Mutating a minibinder against an RND transporter from Hydrogenophaga

The target is an RND transporter from Hydrogenophaga, possibly a single domain of it: MHQPSSRTLQRLAARLATTVLIGSATIAHSQTAPPAPASPAASPAASLPLVAAEVRKVDLRAGKITLKHGEIPNLEMPPMTMVFVVEDAALLDQLKPGDRVKFTADKRLGSYKVLTLQRDE

The starting minibinder: EDVFRLFVRRFKRVLEKFKQNGEFSYQDIVDLYLRIYRFLKRRRFKDPRMDLLYDIMELGRQILETDDEEEYQMLVNAYKDLLEQFIEQNQ

Co-folded model of the target and the binder:
């Protein structure tokens, strides 16, 4: 509607499981010799706070989601309703208005993006 | 003074984009909203120039939250007017 020109970003097949967490500060040990850099647990999104939200609208075609969300501490953003870009369209599959979710978000490449999203129920 | 001049510069840039594109970028409205929010949250003084910043911030929030086209257009017109008013008052 009043969105900027749609820049279709490449879809990434990245998907985080809900239990992947690095809170156990063992970062130095994750590099014990064999190069295994494919660990998805090292994703920057995994270190961001999870925020509760309600899905208000899903636009699969534009890769966008409208969330009524709580405070997002890493962005110093108060609770509000706004549209986020979602590069991984798989995150939007099967979501509908009214769904409750937990998500992480950050500003990347000039846009506010959902990095991870998981349904509460 | 420096922070109000910074807001004037940012508002001028956003208005220039509006004149060129015919609409405000969603991203620019979010960015302005958060910069005003953070400034007002952290300030340790009061200044009459902040009253207009509060109004601009609140309109920005409403623009970001609305999904009604007619309300959106009304809010955008008011938002543009307040940005221009701030620039005029703080040049």

All structures and binding outcomes here are computer predictions, not measurements.

1. The first variant carries Q27E, D55E and A78E. Binder Gln27, on helix 2, rests against target Ser111 and hydrogen-bonds to the backbone of Tyr112, while binder Asp55 and Ala78 make no lasting contact. The predicted direction of binding is upward, and this becomes the best design so far. Glu27 stays against Ser111 but loses the hydrogen bond as the binder shifts. The other new residues stay off the target, so the contacts do not explain the gain.

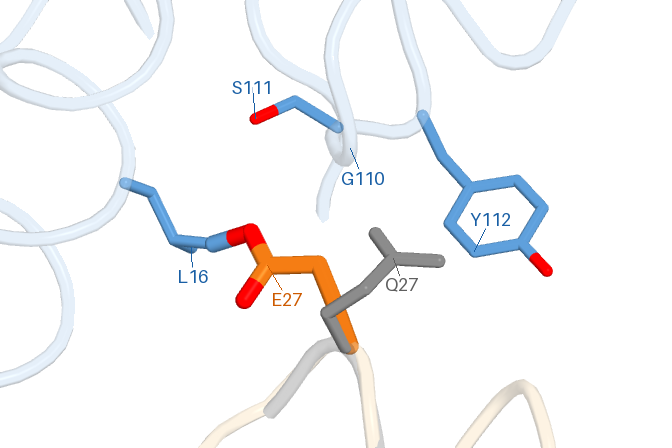
Q27E near target Leu16, Gly110, Ser111 and Tyr112, with the old side chain gray, the new one orange and target residues blue. In every panel, a dashed line is a polar contact in that particular model; the text goes by what most predictions agree on, which may be fewer bonds.

2. Next come F24L, Y26R and R38Y. Binder Phe24 is off the interface. On helix 2, Tyr26 lies against target Met82 and Val83 and bonds to the Val83 backbone, while Arg38 salt-bridges target Glu76 and bonds to the Leu75 backbone. With these mutations, the target is predicted to be engaged far worse than by the best design so far. Arg26 sits near the like-charged target Lys64. Tyr38 bonds to the Glu76 backbone but cannot pair with its charge, and binder Arg42 loses its bridge to Glu76 too. Poorer packing and charge matching probably both contribute.

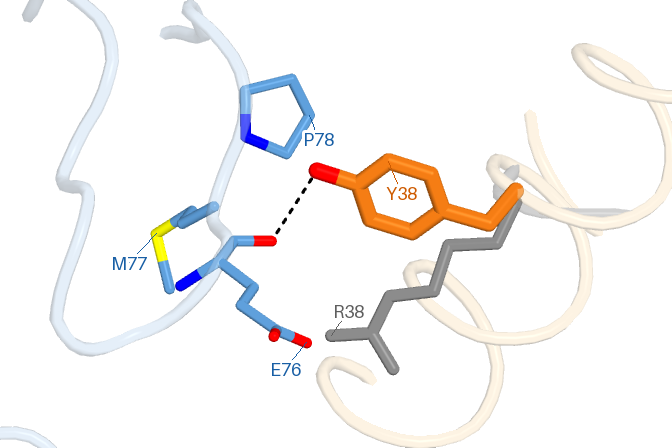
R38Y beside target Glu76, Met77 and Pro78.

3. This variant combines E23F, Y33A and E69D. Binder Tyr33, on helix 2, covers target Pro78 and Met80, while Glu23 and Glu69 only graze target Arg15 and Thr8, respectively. The variant is expected to bind much more weakly than the best design so far. None of the new residues holds a contact, although binder Arg61 gains a hydrogen bond to the target's Pro79 backbone. The likeliest cost is removing a ring from a nonpolar patch that alanine is too short to reach.

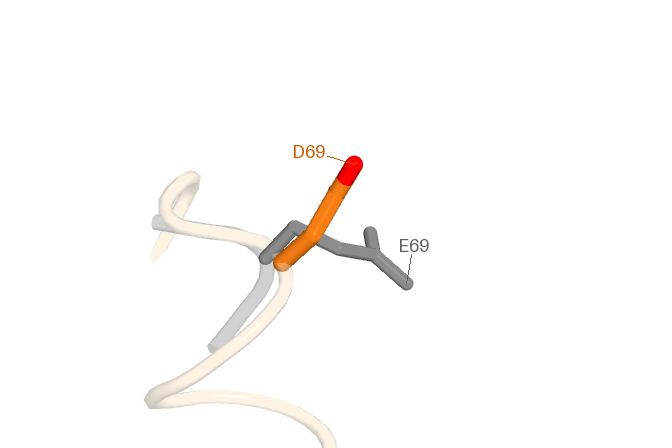
E69D, with no target residue close enough to draw.

4. E27Q, V30F and Y33F all fall on helix 2. Glu27 touches target Ser111, Val30 sits against target Met82 and Tyr112, and Tyr33 covers target Pro78 and Met80. With these in place, the modelled binder appears to underperform the best design so far. Phe33 keeps its partners, Gln27 meets Tyr112, and Phe30 additionally reaches target Met77 and Met80. Other contacts form as the binder shifts, but its Tyr26 loses hold of Met82 and Val83. A bulky ring at position 30 may push Tyr26 away, a reminder that new contacts can displace useful ones.

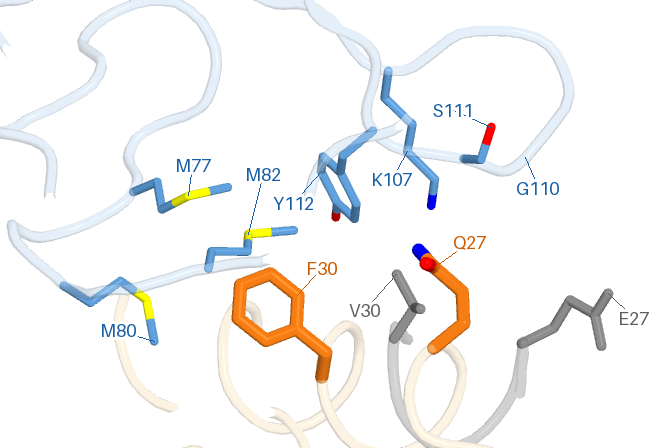
V30F and E27Q among target Met77, Met80, Met82, Ser111 and Tyr112.

5. The mutations are L64I, E69P and Q73R. Binder Leu64, on helix 3, brushes the target strand from Met80 to Met82. On helix 4, Glu69 grazes target Thr8 and Gln73 has no stable partner. Predicted binding moves upward, so these mutations join those of variant 1 in the best design so far. Ile64 settles against Met80 and Met82, and binder Glu65 gains a hydrogen bond to the target's Thr81 backbone. Pro69 and Arg73 stay off the target. Isoleucine branches closer to the backbone than leucine and may fit the methionines better, though its effect is not isolated.

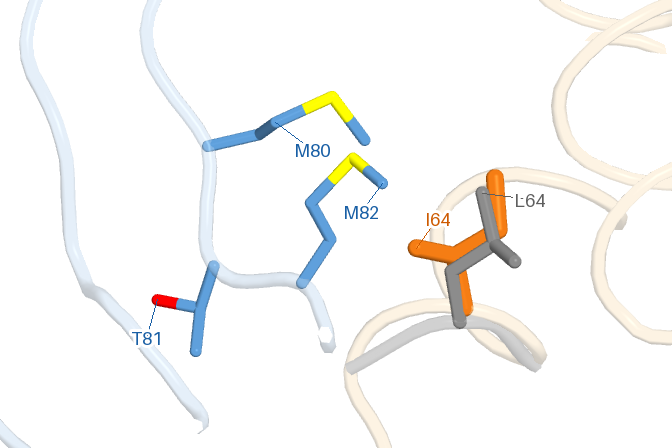
L64I beside target Met80, Thr81 and Met82.

6. R38E comes with D67E and E70G. Of these binder residues, only Arg38 engages the target, through Glu76 and the Leu75 backbone. With the mutations in place, predicted engagement is worse than for the best design so far. Glu38 still touches Glu76, but the hydrogen bond is gone and like charges replace the salt bridge. Since the other sites remain out of contact, charge reversal is the probable cause.

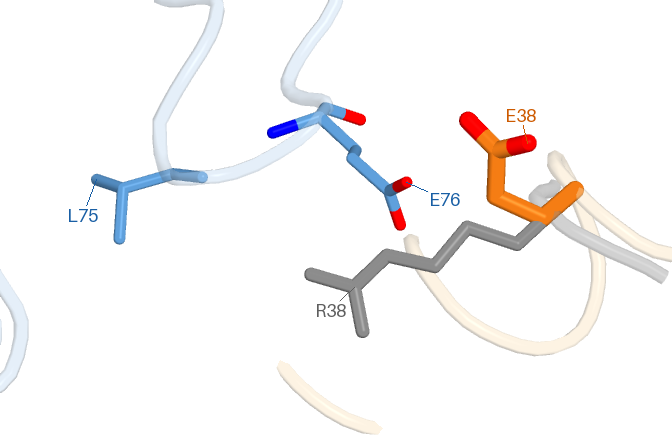
R38E beside target Leu75 and Glu76.

7. This variant has K17G, E27D and E88R. Binder Glu27 now only skims target Gly110, Ser111 and Tyr112, and binder Lys17 and Glu88 lie outside the interface. Binding is expected to be on par with the best design so far, which is retained. Asp27 hydrogen-bonds to Ser111 and rests against it and Tyr112. These contacts may be worth little, or another mutation may offset them.

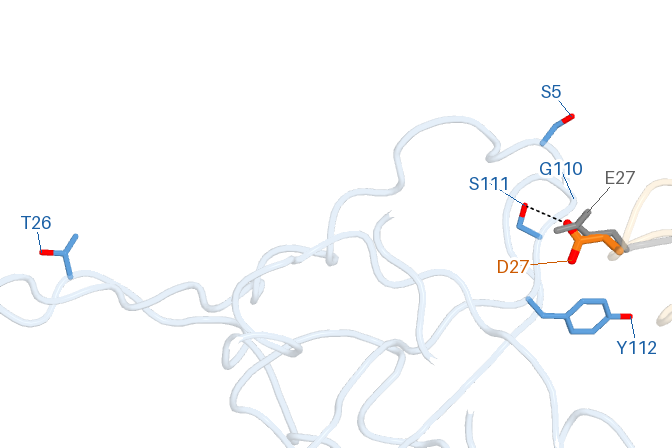
E27D with target Gly110, Ser111 and Tyr112, plus Ser5 and Thr26.

8. Next are D31L, Y37V and D68M. On helix 2, Asp31 salt-bridges target Lys107 and hydrogen-bonds to Tyr112, and Tyr37 leans on target Pro78. Binder Asp68, in a loop, has no steady partner. So changed, the binder is predicted to fall far short of the best design so far. It adopts a different pose, with Leu31 hardly reaching its former partners and Val37 out of contact. Leucine cannot replace the acid's polar bonds and valine offers no ring to the proline, so either loss could matter.

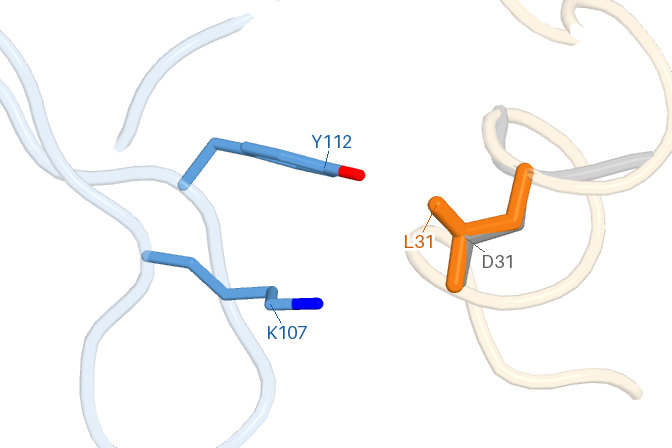
D31L near target Lys107 and Tyr112.

9. V30I is joined by P69S and E70D. Binder Val30 contacts target Met82 and Tyr112, while Pro69 and Glu70 on helix 4 touch nothing consistently. The predicted change in binding is essentially none, and the mutations are not kept. Ile30 has the same partners, Ser69 meets target Ser5, and binder Tyr26 slips off Met82. Position 30 seems to accept a slightly larger aliphatic side chain.

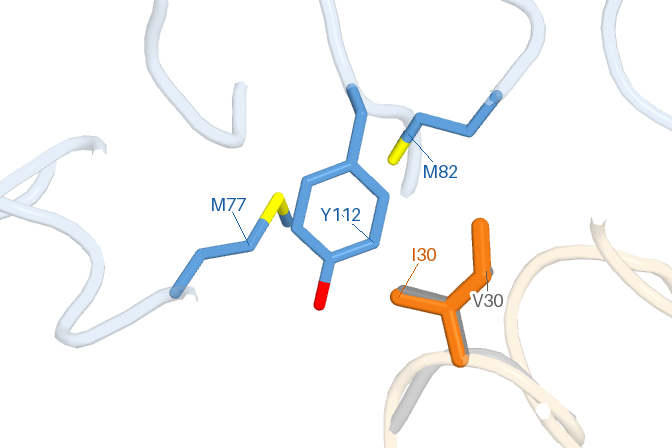
V30I among target Met77, Met82 and Tyr112.

10. Here the mutations are L34W, Y37K and E70F. On helix 2, Leu34 nestles against target Met77 and Tyr112, and Tyr37 against target Pro78. Binder Glu70 is off the interface. The target is predicted to be engaged far less well than by the best design so far. No reliable bound arrangement emerges, so new contacts cannot be assigned. Tryptophan may crowd the leucine's site, and lysine may be a poor substitute for a ring against proline.

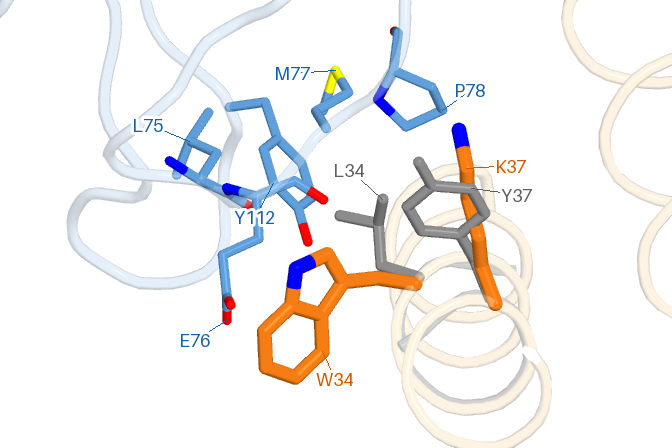
L34W and Y37K laid onto the earlier design's pose, near target Leu75 to Pro78 and Tyr112.

11. D2S, K19E and E58D alter binder residues near the N terminus, on helix 1 and on helix 3, none in steady contact with the target. This variant is expected to bind about as well as the best design so far, which stays unchanged. The replacements also make no lasting contact, which probably explains the indifference.

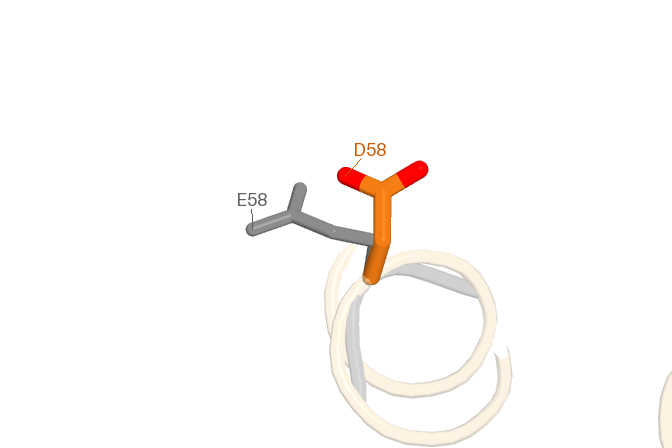
E58D, with no target residue within drawing range.

12. Y26V, D31N and R38L change helix 2 where it meets target Met82 and Val83, Lys107 and Tyr112, and Leu75 and Glu76, respectively. With these in place, the modelled binder appears to underperform the best design so far by a wide margin. It cannot be placed on the target with confidence. Removing an aromatic ring along with the charges facing Lys107 and Glu76 plausibly undermines the whole helix's grip, but the individual effects cannot be separated.

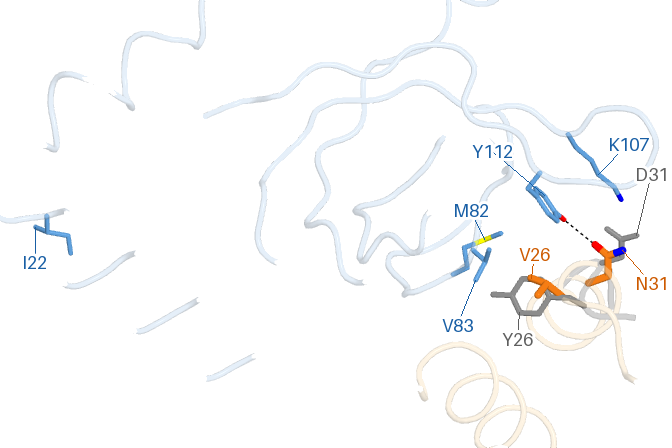
Y26V and D31N with target Ile22, Met82, Val83, Lys107 and Tyr112.

13. This variant combines V30I, D31V and D67W. Binder Val30 touches target Met82 and Tyr112, Asp31 bonds to target Lys107 and Tyr112, and the binder's loop residue Asp67 has no stable partner. Relative to the best design so far, the predicted direction is downward. Ile30 keeps its partners and binder Tyr26 again leaves Met82, while Val31 makes only glancing contact and Trp67 nothing steady. Because V30I is tolerated in variant 9, losing Asp31's polar bonds is the likeliest explanation.

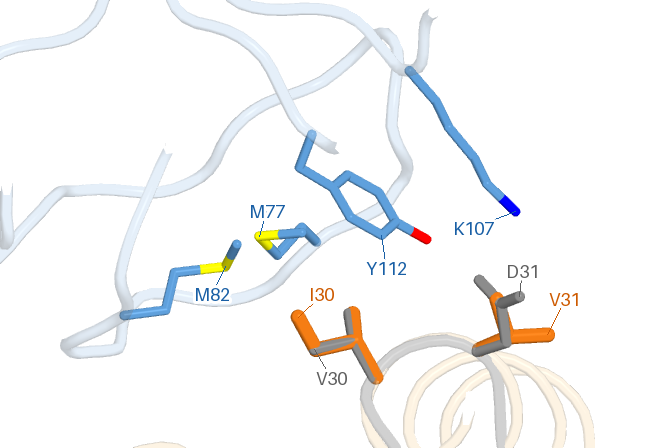
V30I and D31V near target Met77, Met82, Lys107 and Tyr112.

14. Next come E23L, Y37R and E65N. Binder Glu23 now has no lasting contact, Tyr37 leans on target Pro78, and Glu65 on helix 3 both rests against target Thr81 and bonds to its backbone. Computed engagement of the target is far worse than for the best design so far. Arg37 still touches Pro78, Asn65 keeps only the hydrogen bond, and binder Arg38 loses its bond to target Leu75. These modest changes explain the large drop only partly, though Pro78 may prefer an aromatic partner.

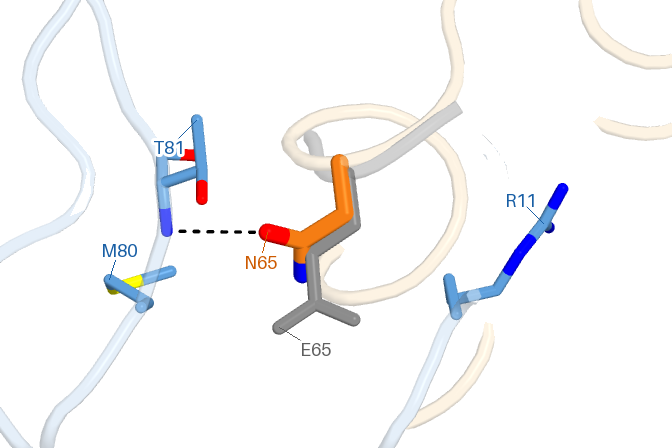
E65N near target Arg11, Met80 and Thr81.

15. E23M, P69M and E70L replace binder residues in a loop and on helix 4, none of which holds on to the target. The variant is expected to show binding on par with the best design so far, and it is not carried forward. The new hydrophobic side chains find no partners, suggesting that nonpolar surface adds little unless it meets the target.

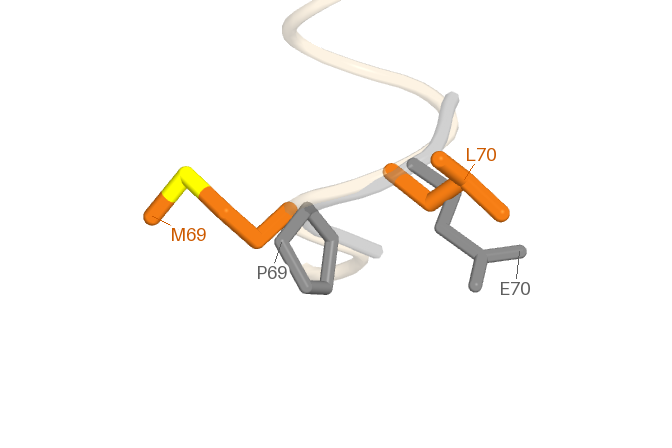
P69M and E70L, with no target residue near enough to show.

16. This variant carries E27Y, D67R and E70D. Binder Glu27 skims target Gly110 to Tyr112, while binder Asp67 and Glu70 make no steady contact. With these in place, the binder is predicted to roughly match the best design so far, which is retained. Tyr27 spreads over target Met82, Val83, Val85, Ser111 and Tyr112 and bonds to the valines' backbones. However, binder Tyr26 leaves Met82, and Arg67 meets the like-charged target Arg56. Gains and losses may cancel.

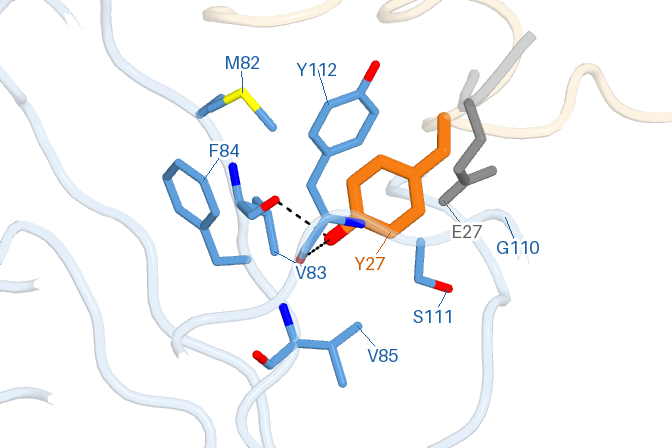
E27Y beside target Met82 to Val85 and Gly110 to Tyr112.

The best design overall is variant 5, which carries Q27E, D55E, L64I, E69P, Q73R and A78E. It is predicted to bind far better than the starting design, and its interface is modelled with confidence.

Its sequence: EDVFRLFVRRFKRVLEKFKQNGEFSYEDIVDLYLRIYRFLKRRRFKDPRMDLLYEIMELGRQIIETDDPEEYRMLVNEYKDLLEQFIEQNQ

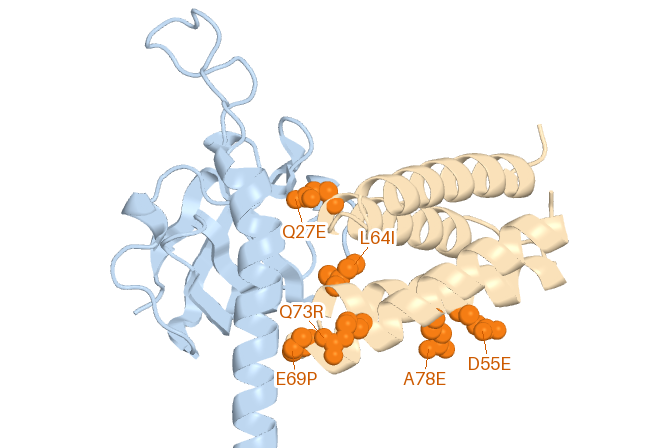
The final complex, with the target pale blue, the binder pale orange and side chains that differ from the start as orange spheres.

The predictions favor a binder that covers the target's methionine-rich surface and pairs with the charges at its edges, although each preference is inferred from mutations made in groups. Helix 2 carries most of the interface. It does best with aromatic rings at 26, 33 and 37, facing target Met82 and Val83, Pro78 and Met80, and Pro78, respectively. Between them, valine or isoleucine at 30 and leucine at 34 suit target Met77, Met82 and Tyr112. An acid at 31 complements target Lys107 and Tyr112, and arginines at 38 and 42 pair with target Glu76, though position 42 is never varied. On helix 3, Arg61, Ile64 and Glu65 extend the interface along target Met80 to Met82.

Position 27 and many outlying sites appear tolerant. The predictions argue against removing the rings at 26, 33 or 37, placing bulky aromatics at 30 or 34, neutralizing Asp31, and removing or reversing the positive charge at 38.